# Tuning a nanobody against a CID domain-containing protein

The nanobody covers a largely helical surface of its target, a CID domain-containing protein from jawed vertebrates, where aromatic and aliphatic side chains lie among polar ones. All structures and outcomes here come from computation, not experiment.

Target sequence: MSTFSSASLEKRFRGLTNTMDSIQGLSAWCIDNKKYHSLIVRQWIKCLKKSNPSHRLNLLYLANDVIQNCKRKNAVNYRTAFAEVLPDAFQLSFFISETNTKA

Starting nanobody: QVQLVESGGGLVQAGASLRLSCAASGSISDNLLVVMGWYRQAPGKQRELVAAINAGYGPTNYADSVKGRFTISRDRAKNMVYLQMNSLKPEDTAVYYCNFERYGYGSGYDSWGQGTQVTVSS

The two are predicted to dock like this:
Amino acid sequence: MSTFSSASLEKRFRGLTNTMDSIQGLSAWCIDNKKYHSLIVRQWIKCLKKSNPSHRLNLLYLANDVIQNCKRKNAVNYRTAFAEVLPDAFQLSFFISETNTKA
Amino acid sequence: QVQLVESGGGLVQAGASLRLSCAASGSISDNLLVVMGWYRQAPGKQRELVAAINAGYGPTNYADSVKGRFTISRDRAKNMVYLQMNSLKPEDTAVYYCNFERYGYGSGYDSWGQGTQVTVSS
């Protein structure tokens, strides 16, 4: 699969687990490929919308790591790209309904 | 861990404004995995989300019943979260709780304040 095909990106995002190594590994890959930030973020939100709640959280762990490291790594376009899709992601991931109460 | 103290509640007339403050003691990381918010609980009802703010993004959610009247905001320098409540109605009467939640790789946690009473008389 080519590195930047829709199928290739989907496979990378689907394979993400909630371990530090998995999240940081894919984050570093995203930053190394910052030239393609728009395509990467578009596929990220597409994958997030199709994912179960647990995997949506993994994808948010990834976005958080990319955003936290992107300035230091000269990849700041990720902040703008994620800002366009994060409202949708938060609605799906952190607050499922108005009756979703904590503790 | 983070401790929260609410203030600013009280008894007001319908149509008035109040600003609730939540002082956080402890370090708060400004990232997408930290959510702060205001919840409220009226007598005989379940605690409900009023407003939420993501530490790495900004305000994310408002209950339908408060949209256009309430605004959540944050002062990073003072480590404060605010709820500006305008055009108050008797139905807004409740104990208001500040909440902090951090999502993490198996190490997430949340904290709650002790609450501040808001009473809106007709």

Numbering is sequential along each chain, not by an antibody scheme. Residues belong to the nanobody unless introduced as the target's. Each step modifies the current lead, initially the starting design, and is compared with it.

## Step 1: E101->L/Y103->L

Problem: In CDR3, E101 forms a salt bridge with target K102, and Y103 lies against target L57 and F94. What happens when both become leucine?

Solution: Predicted binding is weaker, and no reliable pose emerges. Losing the charge pair, the ring or both could be responsible.

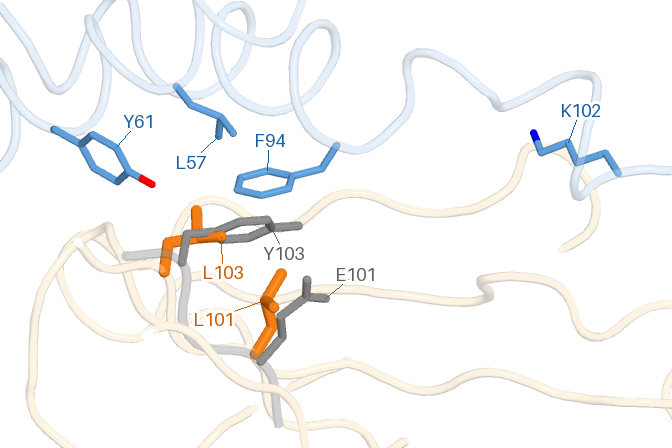
E101->L/Y103->L near target L57, F94 and K102, with old side chains gray, new ones orange and target residues blue. Each close-up shows one of several predicted models, with close polar atoms joined by dashes; some don't hold up in repeat predictions, and the text doesn't count them.

## Step 2: S29->F/V34->I

Problem: Neither of these CDR1 residues touches the target consistently. Does enlarging them matter?

Solution: It weakens predicted binding and leaves the pose uncertain. The contacts offer no explanation.

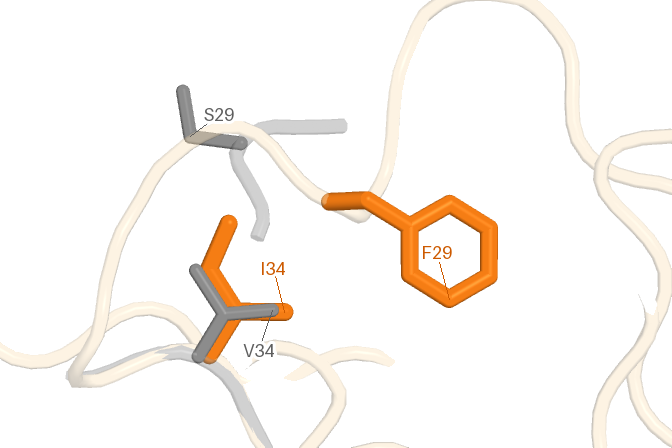
S29->F/V34->I overlaid on the earlier pose, with no target residue close enough to draw.

## Step 3: N31->W/Y105->G

Problem: N31 in CDR1 meets target N64 and Q68, while Y105 in CDR3 covers target M20, I23 and Y61. How do tryptophan and glycine fare?

Solution: Predicted binding is much weaker, with no dependable pose. Glycine probably leaves a hydrophobic patch bare, though tryptophan may also crowd its polar neighbors.

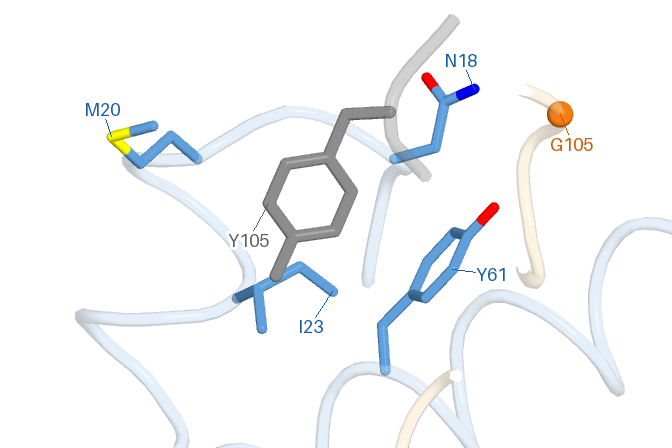
Y105->G overlaid on the earlier pose, near target M20, I23 and Y61.

## Step 4: N61->F/Y103->L

Problem: N61 in CDR2 touches target F95, and Y103 touches target L57 and F94. What follows from adding one ring and removing another?

Solution: Much weaker predicted binding, and an unresolved pose. The recurrence of Y103->L suggests its ring matters, although neither step isolates it.

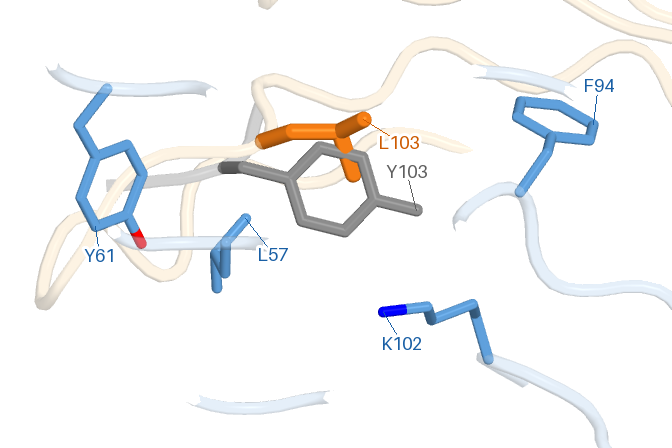
Y103->L near target L57, Y61 and F94.

## Step 5: Y57->R/D110->M

Problem: Y57 in CDR2 rests on target L86, P87 and F90; D110 in CDR3 grazes target K102. What do arginine and methionine do?

Solution: Predicted binding weakens, and the nanobody cannot be placed with confidence. Arginine's charge plausibly suits this nonpolar patch poorly.

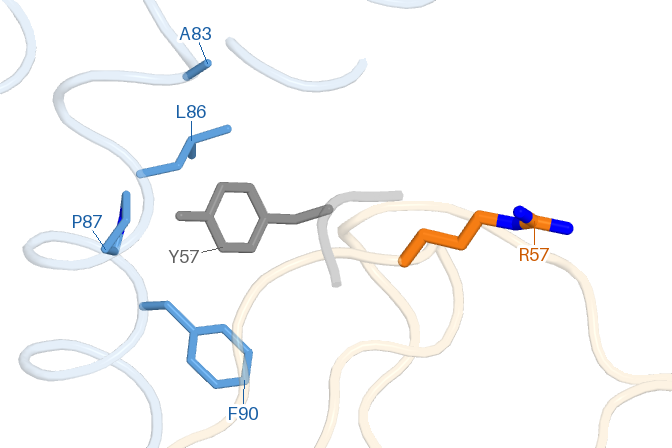
Y57->R near target L86, P87 and F90.

## Step 6: N54->Q/P59->V

Problem: In CDR2, N54 touches target F90, while P59 has no steady partner. What do glutamine and valine bring?

Solution: Predicted binding is stronger, making this the current lead. Q54 keeps target F90, and V59 reaches target P87 and F95. Elsewhere, L33 gains target L60 and Y105 gains target N18 and T19, while some CDR1 contacts fade, including D30's backbone hydrogen bond to target Q68. Added nonpolar packing may outweigh these losses.

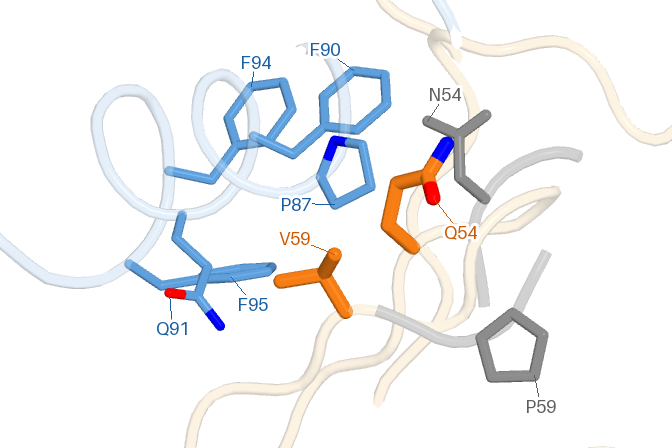
N54->Q/P59->V near target P87, F90 and F95.

## Step 7: S107->G/G108->S

Problem: These CDR3 neighbors make no steady target contact. Can they trade places?

Solution: The swap leaves predicted binding much weaker. Neither gains a partner, and Y57, V59 and Y105 lose target F90, F95 and N18, respectively. Glycine permits unusual backbone angles, so moving it may reshape the loop.

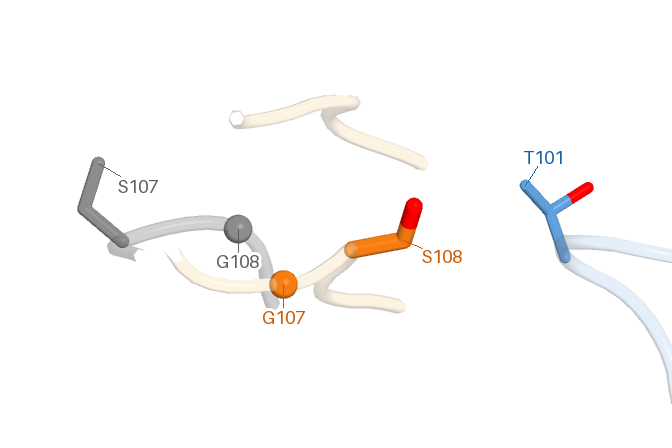
S107->G/G108->S near target T101.

## Step 8: L32->V/G104->L

Problem: L32 in CDR1 sits against target N64, L86 and F90, and G104 in CDR3 skims target Y61. What if the first shrinks and the second grows?

Solution: Predicted binding becomes much weaker. V32 only brushes target N64, and L104 gains nothing. Valine seems too short to reach the hydrophobic residues.

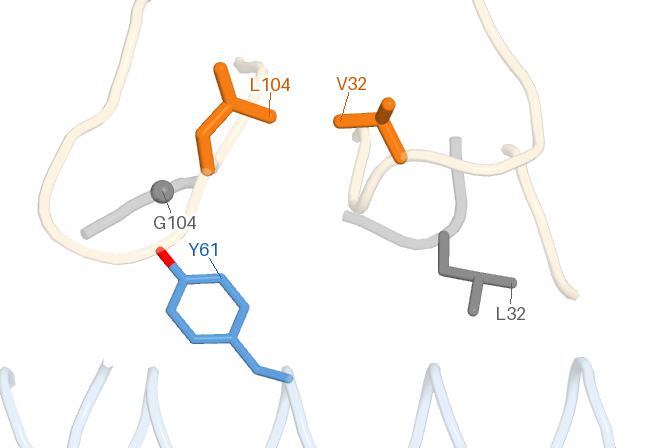
L32->V/G104->L near target Y61, with the old binder overlaid on the new pose.

## Step 9: N31->D/Y57->I

Problem: N31 now just grazes target N64, while Y57 spans target A83, L86 and F90. How do aspartate and isoleucine compare?

Solution: They give much weaker predicted binding. D31 remains peripheral, and I57 misses target A83. L32 gains contacts, but L33, V59 and Y105 each lose one. Hydrophobicity alone may not replace tyrosine's reach.

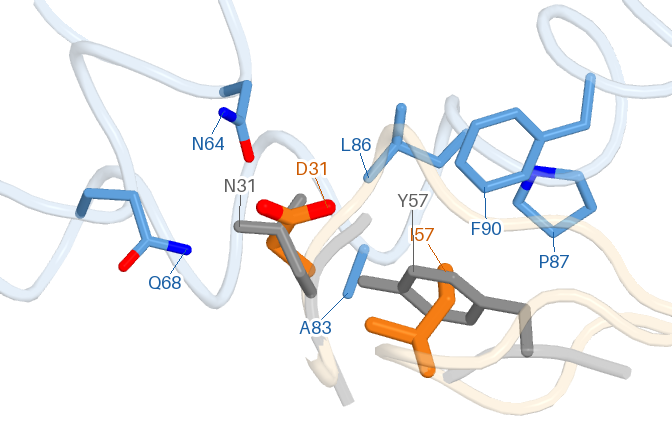
N31->D/Y57->I near target N64, Q68, A83, L86 and F90.

## Step 10: N31->D/Y105->K

Problem: N31 lightly touches target N64, and Y105 covers target N18, T19, M20, I23 and Y61. What if both become charged?

Solution: Predicted binding is weaker. D31 again makes only glancing contact, and K105 merely brushes target Y61. A thin, charged chain probably covers this patch less well than a ring.

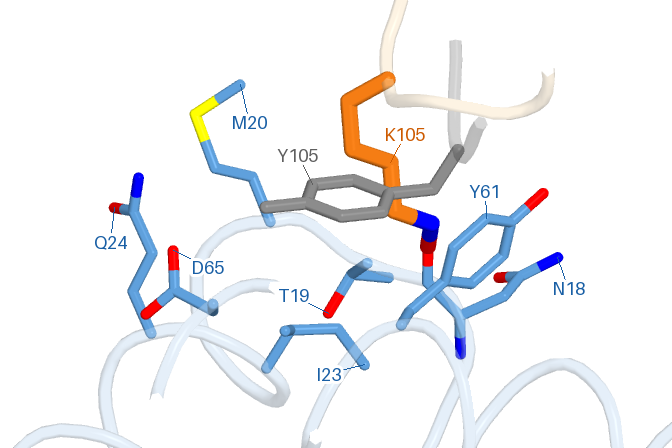
Y105->K near target N18, T19, M20, I23 and Y61.

## Step 11: L33->I/G104->F

Problem: L33 in CDR1 contacts target L60, Y61 and N64; G104 skims target Y61. What comes of an isomer and an added ring?

Solution: The pair makes predicted binding much weaker. I33 keeps only target Y61, F104 still just skims it, and Y105 loses target N18 and T19. Isoleucine's earlier branching may fit poorly, or replacing glycine may distort CDR3.

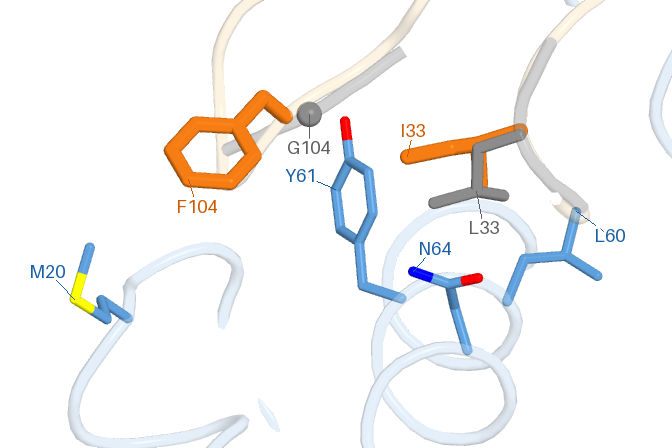
L33->I/G104->F near target L60, Y61 and N64.

## Step 12: Q54->F/V59->P

Problem: Q54 touches target F90, and V59 touches target P87 and F95. What happens with phenylalanine and the original proline?

Solution: Predicted binding weakens. The pose changes, with F54 against target L60, A63, N64, L86 and F90, and P59 against target L86 and P87. The ring occupies much of L32's site, so its contacts may come at the expense of the earlier fit.

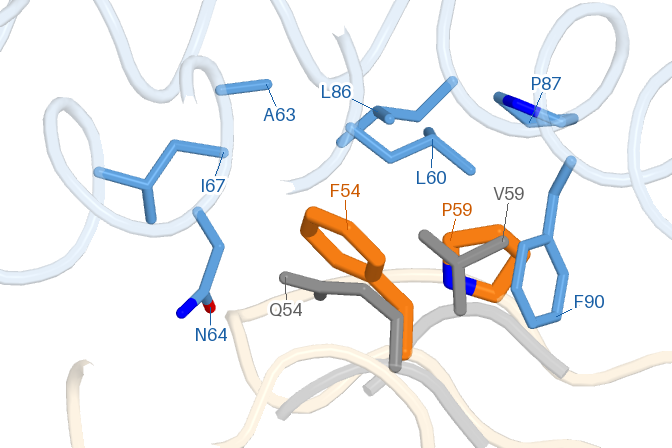
Q54->F/V59->P near target L60, N64, L86 and F90, with the old binder overlaid on the new pose.

## Step 13: D30->N/A55->V

Problem: Neither D30 in CDR1 nor A55 in CDR2 holds a steady contact. Do asparagine and valine make a difference?

Solution: Predicted binding is stronger, and this becomes the current lead. N30 only grazes target Q68, and V55 has no steady partner. L32 regains target A63 and T60 forms a backbone hydrogen bond with target Q91, though V59 loses target F95. The benefit looks indirect, perhaps through loop positioning.

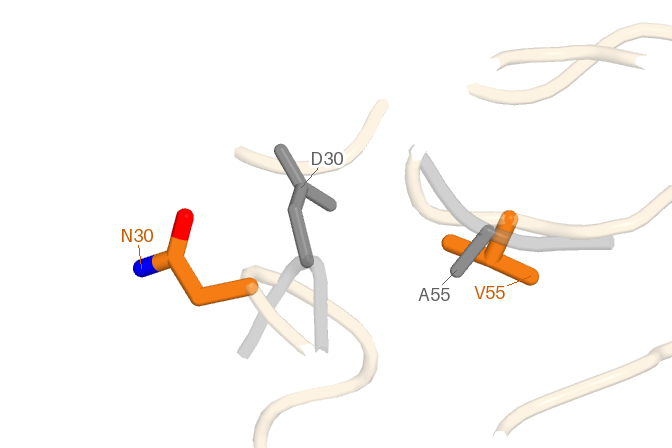
D30->N/A55->V, with no target residue near enough to show.

## Step 14: V34->I/G108->S

Problem: V34 and G108 both lack steady contacts. What does a little more bulk do?

Solution: Weaker predicted binding results. S108 brushes target Y61, I34 finds no partner, and L32 loses target I67. Both changes appeared in earlier setbacks, hinting that these positions support loop shape.

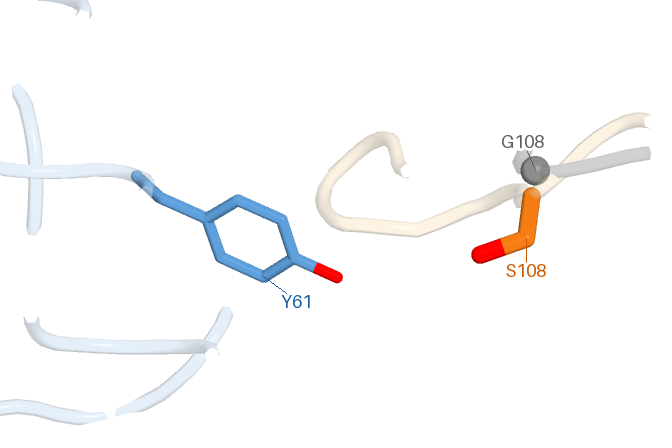
G108->S near target Y61.

## Step 15: L32->P/G104->Y

Problem: L32 now contacts target A63, N64, I67, L86 and F90, while G104 skims target Y61. How do proline and tyrosine fare?

Solution: Predicted binding is much weaker. P32 retains only target N64, Y104 adds nothing, and V35 and A52 lose target F95. Like valine, proline probably cannot fill leucine's place, though losing glycine may again contribute.

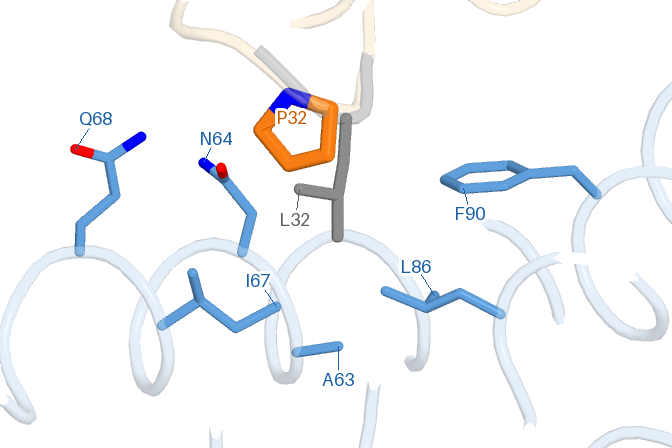
L32->P near target A63, N64, I67, L86 and F90.

## Step 16: T60->V/Y105->S

Problem: T60 in CDR2 has its backbone hydrogen bond with target Q91, and Y105 covers the patch around target M20. What if they become valine and serine?

Solution: The result is much weaker predicted binding. V60 and S105 make only glancing contact with target Q91 and Y61, respectively. Removing the ring again looks costly, and the lost hydrogen bond may add to that.

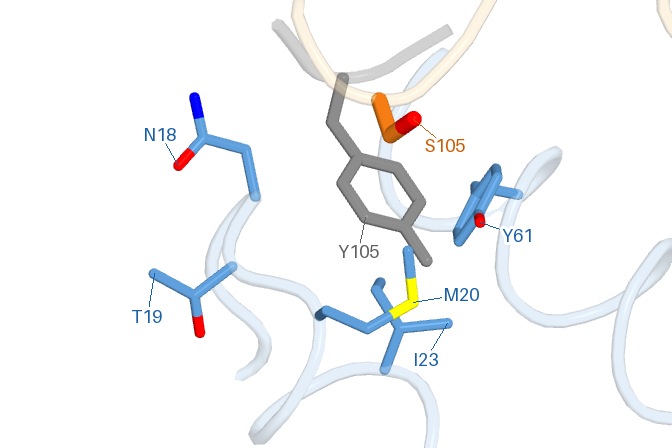
Y105->S near target N18, T19, M20, I23 and Y61.

## Step 17: T60->Y/Y103->D

Problem: T60 bonds with target Q91, and Y103 lies on target L57 and F94. What do tyrosine and aspartate do here?

Solution: Predicted binding is much weaker, without a trustworthy pose. A charge beside hydrophobic residues is likely unfavorable, and Y60 may be too bulky.

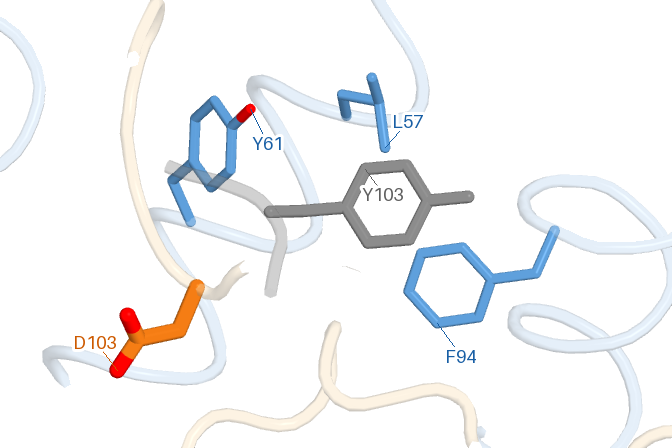
Y103->D overlaid on the earlier pose, near target L57, Y61 and F94.

## Step 18: N30->V/Y103->F

Problem: N30 grazes target Q68, and Y103 contacts target L57 and F94. What happens when both lose their polar groups?

Solution: Predicted binding is weaker. V30 has no steady contact, while F103 keeps both partners. The contacts do not reveal whether the missing amide or hydroxyl matters.

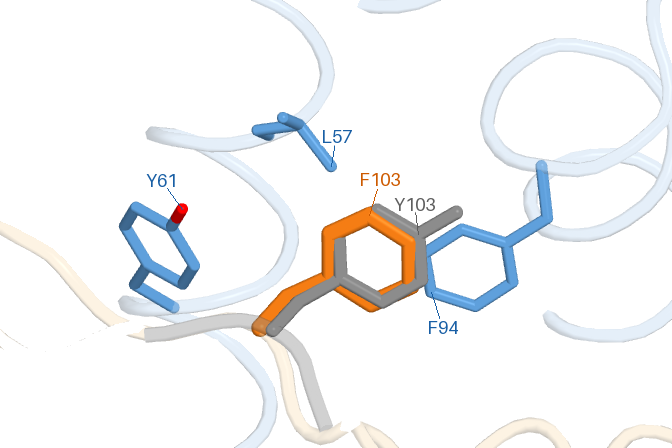
Y103->F near target L57, Y61 and F94.

## What this target wants

The best design comes from step 13 and carries D30->N/N54->Q/A55->V/P59->V. Its predicted binding is much stronger than the starting design's, with moderate confidence in the modelled interface.

Final nanobody: QVQLVESGGGLVQAGASLRLSCAASGSISNNLLVVMGWYRQAPGKQRELVAAIQVGYGVTNYADSVKGRFTISRDRAKNMVYLQMNSLKPEDTAVYYCNFERYGYGSGYDSWGQGTQVTVSS

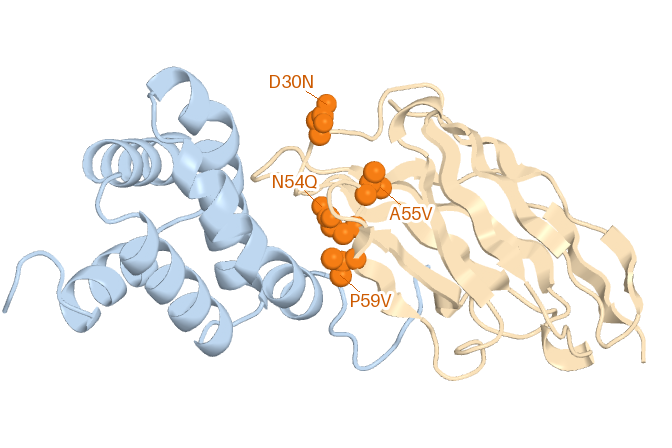
The final complex, with the target pale blue, the binder pale orange and side chains that differ from the start as orange spheres.

Because changes came in pairs, individual preferences are inferred. The predictions favor leucines at 32 and 33, reaching target I67, L86 and F90, and target L60 and Y61, respectively. They also favor three tyrosines: Y57 on target A83, L86 and F90, Y103 on target L57 and F94, and Y105 across target M20, I23 and Y61.

Around this core, the favored design sets Q54 against target F90 and F94, V59 against target P87, and T60 in a backbone hydrogen bond with target Q91. E101 keeps its salt bridge to target K102, while N30 and V55 may help indirectly.

The predictions argue against shortening or rebranching the leucines, putting small or charged residues in place of the tyrosines, and replacing G104 or G108, which may shape CDR3 while scarcely touching the target.